The target is a bacterial protein of the glyoxalase/bleomycin resistance/extradiol dioxygenase family.

Target sequence: MIASLNPFLNFAGDAKAAIALYEKALGAKVEAIMPWTAEMMGGGDVPPGMTDKVMYAKLAIGNGAIELSDVPPGIEVGVGNNHQVILHIETPDKLDKIFNALGDGGEVQMPPENMFWGARYAKLVDRFGISWAFHCQLEPPPQ

Starting nanobody, numbered sequentially rather than by an antibody scheme: QVQLVESGGGLVQPGRSLRLSCAASGYEVHRIVSAWYRQAPGKQRELVASIVLWGYTSYADSVKGRFTISRDNGKNTVYLQMNSLKPEDTAVYYCNVNVNEYWGQGTQVTVSS

Predicted structure:
Amino acid sequence: MIASLNPFLNFAGDAKAAIALYEKALGAKVEAIMPWTAEMMGGGDVPPGMTDKVMYAKLAIGNGAIELSDVPPGIEVGVGNNHQVILHIETPDKLDKIFNALGDGGEVQMPPENMFWGARYAKLVDRFGISWAFHCQLEPPPQ
Amino acid sequence: QVQLVESGGGLVQPGRSLRLSCAASGYEVHRIVSAWYRQAPGKQRELVASIVLWGYTSYADSVKGRFTISRDNGKNTVYLQMNSLKPEDTAVYYCNVNVNEYWGQGTQVTVSS
């Protein structure tokens, strides 16, 4: 049985800044955070260049969560285009506010737009290279 | 409910080997930070070995080169391979997950000639 499904996001050393962005833009709540420190490693050596970087964090967002890490040396962090994290947002105004805040310093792929299938939709890559989609079901017009 | 069950302790002669196991009942409990601690009578509990996310390990100086921590996430189990055992290694060995979050009951290791 699968117990849960969460995206796991890899960062190349700037996860603390990403957490701050997600707290501000998404209302994310830090449920756990564990740094790359000698203490966390039992007094041993921290991987080169990783002192005080984020070994692991879990952020609650709405009814879901994301997990994340600053990856250690020897693991490459690439930016792909065949996946994204989708946010289902309650209102078009909230979608636009979140899109603008999360997209600061990033790249807009599709600006917020009302689609012919009855949803407001947007896509961006944030300044850390994470790909996001934004969806809000529109109310049908009154008859 | 997470339960940690240590096994593999016992009485052995110096120079021999033991392998400790820490099985968890919870899903993927060992994947972030797992560690072995030990406590000899009248001593403080001390870290022996840890394994963290991405597979990085750390060891107390007194056991480096003799002990190896490893993890099998598929079996939700962490191991401590203890080679070249010395009388100084005699202690109760405890499994720990996520830095003091979950502890096992301990398994006795006695190294005696």

Every structure and outcome here is a computed prediction, and nothing rests on measured binding.

What happens if the nanobody takes four replacements together: Val29 to Leu, Arg31 to Phe, Gly55 to Asp and Val99 to Leu? Arg31 forms a salt bridge with target Glu67, Val99 rests against target Met40, and the other two have no lasting contact.

Result: predicted binding is improved, and this variant becomes the reference. Leu99 stays on Met40, while Leu29, Phe31 and Asp55 make no stable contact. Binder Tyr56 gains target Met41, Val33 leaves Met40, and Ser58 loses a hydrogen bond to the target's Gly44 backbone. The salt bridge appears dispensable, but no single replacement can be credited.

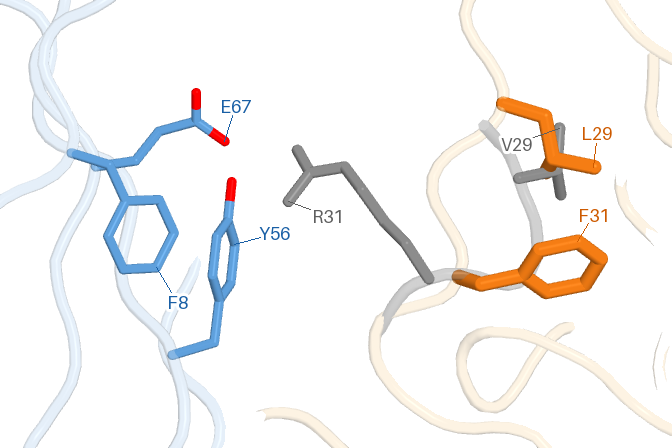
Arg31 to Phe and Val29 to Leu near target Phe8, Tyr56 and Glu67, with old side chains gray, new ones orange and target residues blue. Only one of the repeated predictions is pictured each time, with dashes for its possible hydrogen bonds; the description keeps to bonds found in a majority of the models.

How does the binder's CDR2 loop respond to Ser50 to Asn with Leu53 to Arg? Ser50 only grazes target Met41, while Leu53 lies against target Met55 and Tyr56.

Result: the modelled interaction gets much weaker, and the nanobody cannot be placed reliably. Putting a charge against that largely nonpolar patch may be costly, though Asn50 could also contribute.

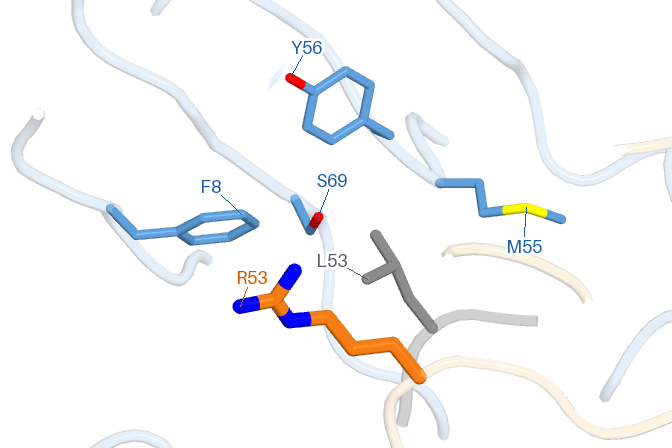
Leu53 to Arg, with target Phe8, Met55, Tyr56 and Ser69.

What about Ile32 to Tyr in CDR1, together with Tyr56 to Glu in CDR2? Ile32 touches target Met34 and Tyr56, and the binder's own Tyr56 sits against target Trp36, Met41 and Pro47.

Result: predicted affinity is far lower, with no dependable model of the complex. Glutamate is probably a poor substitute for a ring among hydrophobic neighbours, and tyrosine may be too large at 32. The two effects cannot be separated.

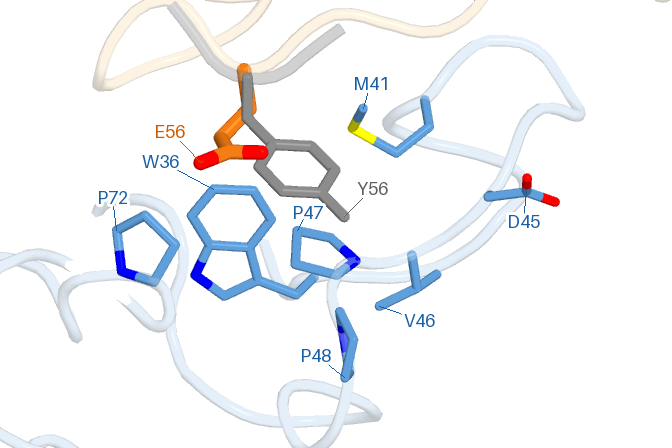
Binder Tyr56 to Glu, with target Trp36, Met41, Pro47 and their neighbours.

Suppose the binder receives Glu28 to Thr, Val33 to Leu, Ser58 to Glu and Asn98 to Ser: what follows? Val33 contacts target Met55, and Ser58 brushes target Met41, Gly44 and Asp45. Glu28 and Asn98 have no consistent partner.

Result: predicted binding is sharply reduced, and how this variant would sit is uncertain. Glu58 might repel Asp45, or the longer Leu33 might crowd its surroundings, but with four replacements either is a guess.

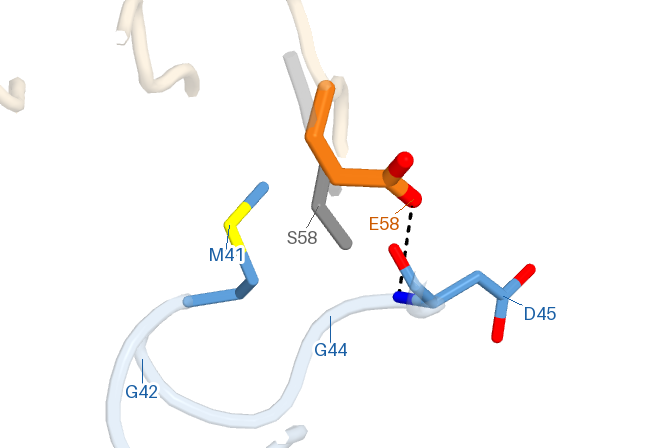
Ser58 to Glu, with target Met41, Gly42, Gly44 and Asp45.

What do we get from Tyr27 to Glu and Tyr56 to Leu in the binder? In the reference, Tyr27 has no regular contact, while Tyr56 meets target Trp36, Met41 and Pro47.

Result: the modelled interaction gets weaker. Glu27 likewise finds no partner. Leu56 keeps Trp36 and reaches target Pro72, but gives up Met41 and Pro47. Being hydrophobic may not suffice here, since a broad ring can span a surface that leucine cannot, although Glu27 may share the cost.

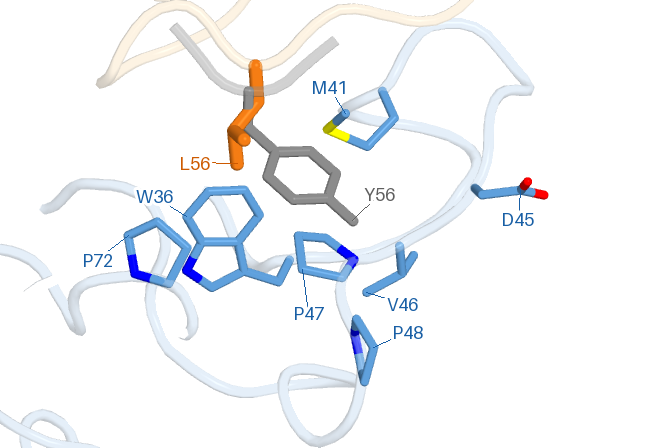
Binder Tyr56 to Leu, with target Trp36, Met41, Pro47, Pro72 and nearby residues.

What is the effect of pairing Ser50 to Asn with Val52 to Met? Ser50 lightly touches target Met41, and Val52 nestles among target Trp36, Met41 and Met55.

Result: predicted affinity is lower. Asn50 hydrogen-bonds to the backbone of target Met40, and Met52 adds Met40 to valine's partners, but binder Trp54 loses Trp36. New contacts need not mean a better fit: both side chains have grown, and they may be crowding a tight space.

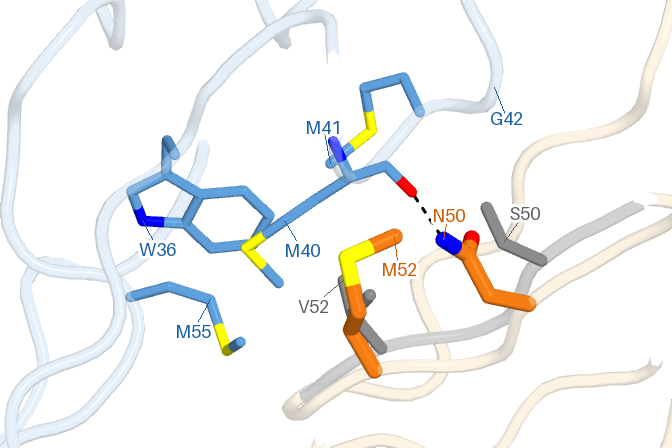
Val52 to Met and Ser50 to Asn, with target Trp36, Met40, Met41, Gly42 and Met55.

Where do Leu53 to Pro and Ser58 to Asn lead? Leu53 covers target Met55 and Tyr56, while Ser58 skims target Met41, Gly44 and Asp45.

Result: this pair leaves predicted binding reduced. Pro53 retains only Met55, and Asn58 settles against Gly44. In CDR3, Asn98 picks up target Met34 and Leu99 picks up target Glu39. Proline's shorter reach and constrained backbone could explain the setback, but Asn58 may matter too.

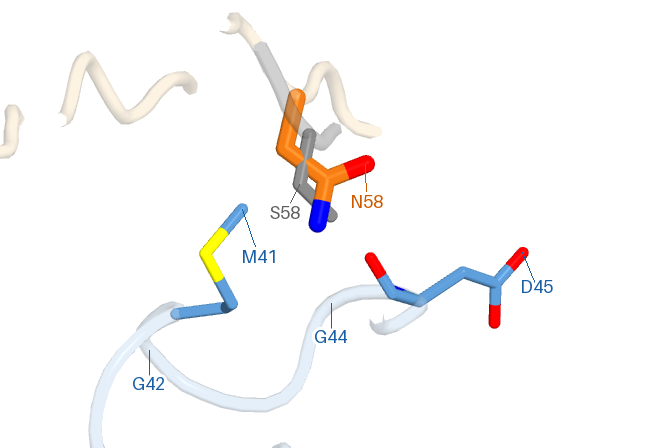
Ser58 to Asn, with target Met41, Gly42, Gly44 and Asp45.

What comes of Glu28 to Asp and His30 to Gly? Both lie in the binder's CDR1, and neither is in sustained contact with the target.

Result: the modelled interaction gets stronger, and this variant is the new reference. Asp28 and Gly30 also have no lasting partners, but neighbouring Leu29 now lies against target Tyr56, while framework Leu47 loses target Gly42. The effect is probably indirect. Glycine allows backbone angles that other residues resist, so the loop may settle differently, though either replacement could be responsible.

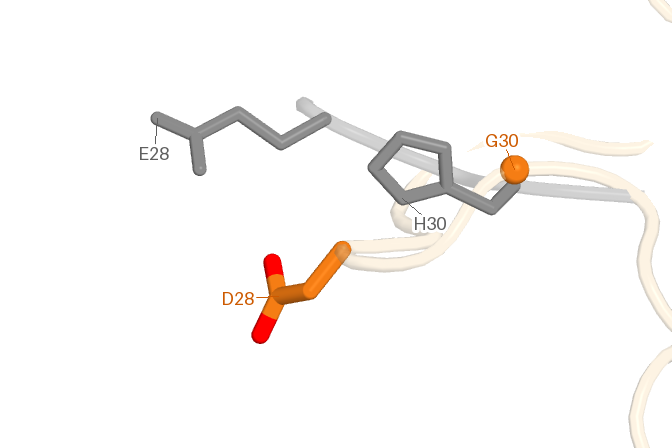
Glu28 to Asp and His30 to Gly, with the old binder laid onto the new pose and no target residue near enough to draw.

How does the binder fare with Leu29 to Phe, Val33 to Met, Trp54 to Gln and Tyr56 to Val? Leu29 touches target Tyr56, Val33 touches target Met41, and binder Tyr56 contacts target Trp36, Met41 and Pro47. Trp54 lies among target Asn10, Trp36, Ser69, Val71, Pro72 and Ile75, with a hydrogen bond to Ser69.

Result: predicted affinity is much lower, and no trustworthy binding arrangement emerges. Removing both CDR2 rings is the likeliest cause, as glutamine and valine offer far less surface. The CDR1 replacements cannot be cleared, however.

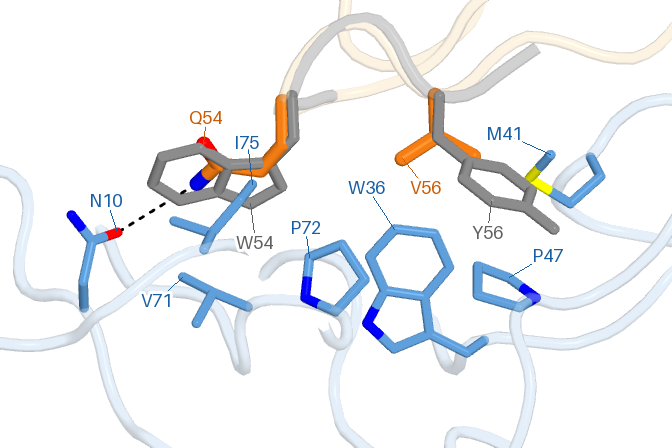
Binder Trp54 to Gln and Tyr56 to Val, with target Asn10, Trp36, Met41, Pro47, Val71, Pro72 and Ile75.

What does Val52 to Ala do on its own? This binder valine sits among target Trp36, Met41 and Met55.

Result: predicted binding is greatly improved, and Ala52 is carried forward in the reference. Alanine keeps the same partners. Binder Ile32 gains target Met55, Val33 gains Met40, and Leu47 shifts from Gly43 to Gly42. Binder Trp54 loses Trp36, and Tyr37 loses a hydrogen bond to the Gly42 backbone. A smaller side chain probably lets the surfaces sit closer, which also fits the lower predicted affinity of the Met52 variant.

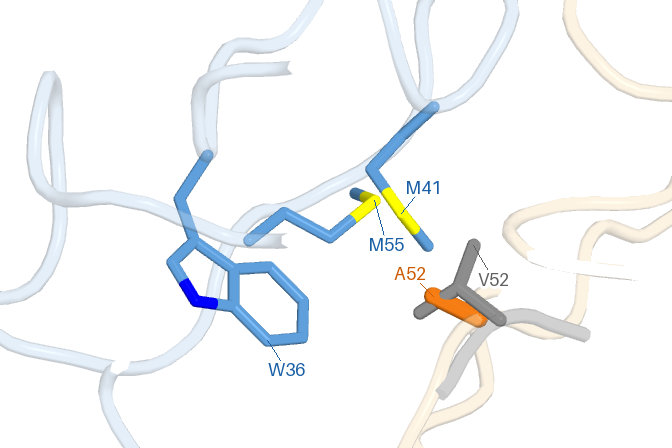
Val52 to Ala, with target Trp36, Met41 and Met55.

What if CDR1 takes Leu29 to Lys and Val33 to Met? Leu29 leans on target Tyr56, and Val33 now contacts target Met40, Met41 and Met55.

Result: the modelled interaction gets weaker. Lys29 has no stable partner, and Met33 keeps only Met41. Binder Asn98 loses target Met34, while Leu47 adds Gly43. Compact valine seems to suit the methionine cluster better than a long flexible chain, though the lost contact at 29 may count as well.

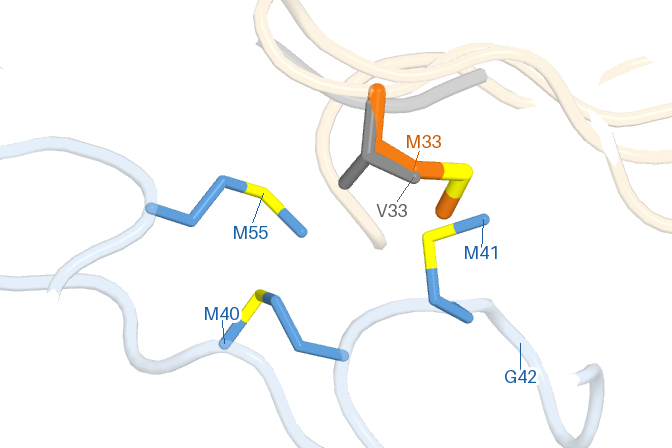
Val33 to Met, with target Met40, Met41, Gly42 and Met55.

And how about Leu29 to Pro with Ile32 to Leu? Both binder residues touch target Tyr56, and Ile32 also meets target Met34 and Met55.

Result: predicted affinity comes out lower. Pro29 no longer holds Tyr56, and Leu32 keeps Met34 and Tyr56 but not Met55. Binder Val33 loses Met41, while Leu53 gains Met55 and Leu47 gains Gly43. Leucine matches isoleucine in size but branches differently, so shape may matter here, and proline may also distort the loop.

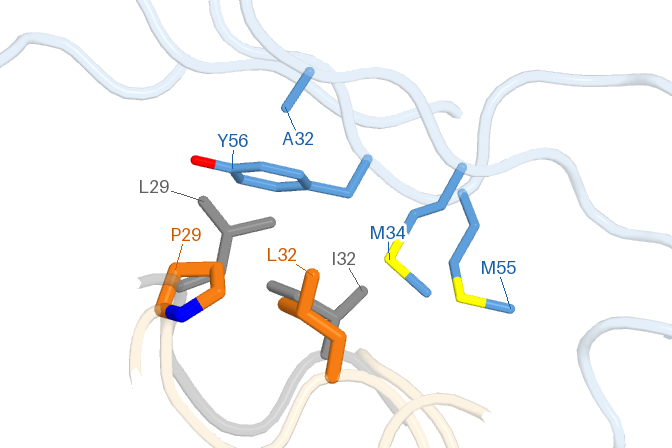
Ile32 to Leu and Leu29 to Pro, with target Ala32, Met34, Met55 and Tyr56.

What does Ser58 to Asn do by itself? Binder Ser58 now lies along target Gly44 and Asp45, hydrogen-bonding to the Asp45 backbone.

Result: predicted binding is reduced. Asn58 keeps all of these interactions, and binder Leu29 adds target Ala32, so the contacts do not explain the decline. Serine may simply fit more easily against this loop, in keeping with the earlier variants carrying Asn or Glu here.

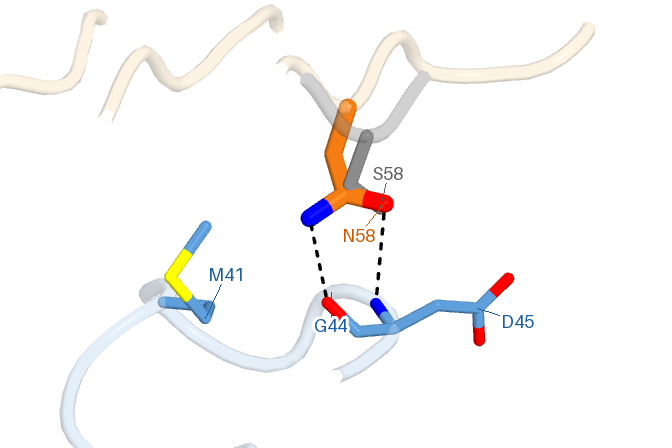
Ser58 to Asn, with target Met41, Gly44 and Asp45.

What happens with Ser50 to Arg alone? Binder Ser50 rests on target Met41 and hydrogen-bonds to its backbone.

Result: the modelled interaction gets far weaker, leaving the nanobody without a credible placement. There is probably no room for a long, charged side chain here. Both Asn50 variants also had lower predicted affinity, consistent with a preference for something small.

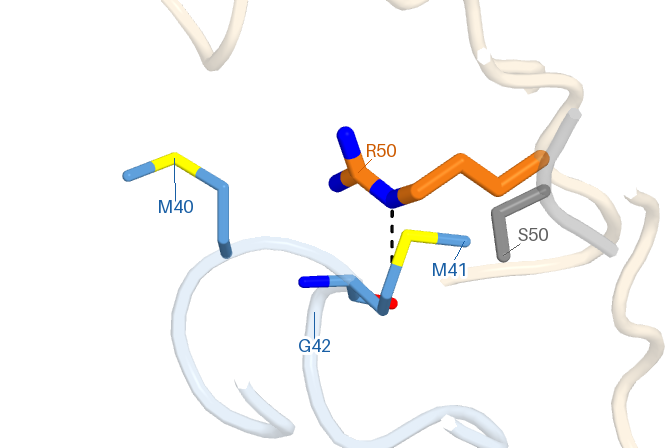
Ser50 to Arg, with target Met40, Met41 and Gly42.

What follows from Ile32 to Leu combined with Ser34 to Asp in the binder? Ile32 contacts target Met34, Met55 and Tyr56, whereas Ser34 has no persistent target contact.

Result: predicted affinity is much lower. Leu32 again loses Met55, and Asp34 finds no partner. Elsewhere in the binder, Leu29 loses target Tyr56, Ala52 loses Met55 and Asn98 loses Met34, while Phe31 gains Tyr56 and Leu47 gains Gly43. The drop exceeds that of the earlier Leu32 variant, hinting that a charge at 34 disturbs the loop's support, although Asp34 is never tested alone.

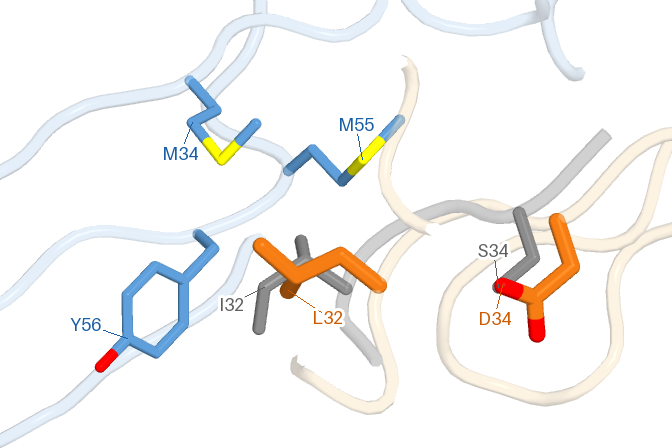
Ile32 to Leu and Ser34 to Asp, with target Met34, Met55 and Tyr56.

The best design overall is the reference that gained Val52 to Ala. It also carries Glu28 to Asp, Val29 to Leu, His30 to Gly, Arg31 to Phe, Gly55 to Asp and Val99 to Leu. Its interface is confidently modelled, and its predicted binding is greatly improved over the start.

Final sequence: QVQLVESGGGLVQPGRSLRLSCAASGYDLGFIVSAWYRQAPGKQRELVASIALWDYTSYADSVKGRFTISRDNGKNTVYLQMNSLKPEDTAVYYCNVNLNEYWGQGTQVTVSS

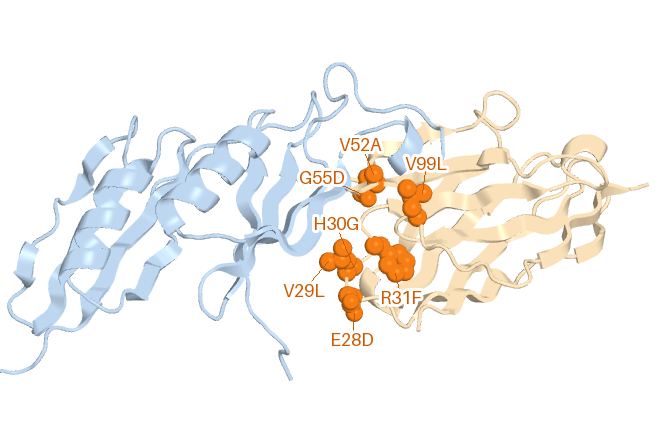
The whole final complex, with the target pale blue, the binder pale orange and side chains that differ from the start as orange spheres.

So what does this target want? The predictions favor a close, mostly hydrophobic fit to its Met34, Trp36, Met40, Met41, Met55 and Tyr56. The clearest evidence, from single replacements, supports small binder residues in CDR2: alanine at 52, and serines at 50 and 58 that hydrogen-bond to the target backbone at Met41 and Asp45.

With less certainty, since these positions change only in groups, the predictions favor two binder rings: Trp54 against target Asn10, Ser69, Val71, Pro72 and Ile75, and Tyr56 against target Trp36, Met41, Val46 and Pro47, with a hydrogen bond to the Val46 backbone. Aliphatic side chains complete the fit, with Ile32 and Val33 on the methionines, Leu29 and Leu53 on target Tyr56, and Leu99 on target Glu39 and Met40. The predictions disfavor extra bulk at binder positions 50, 52 and 58, along with variants that remove those rings, swap Ile32 or Val33, or bring charge into or beside the hydrophobic patch.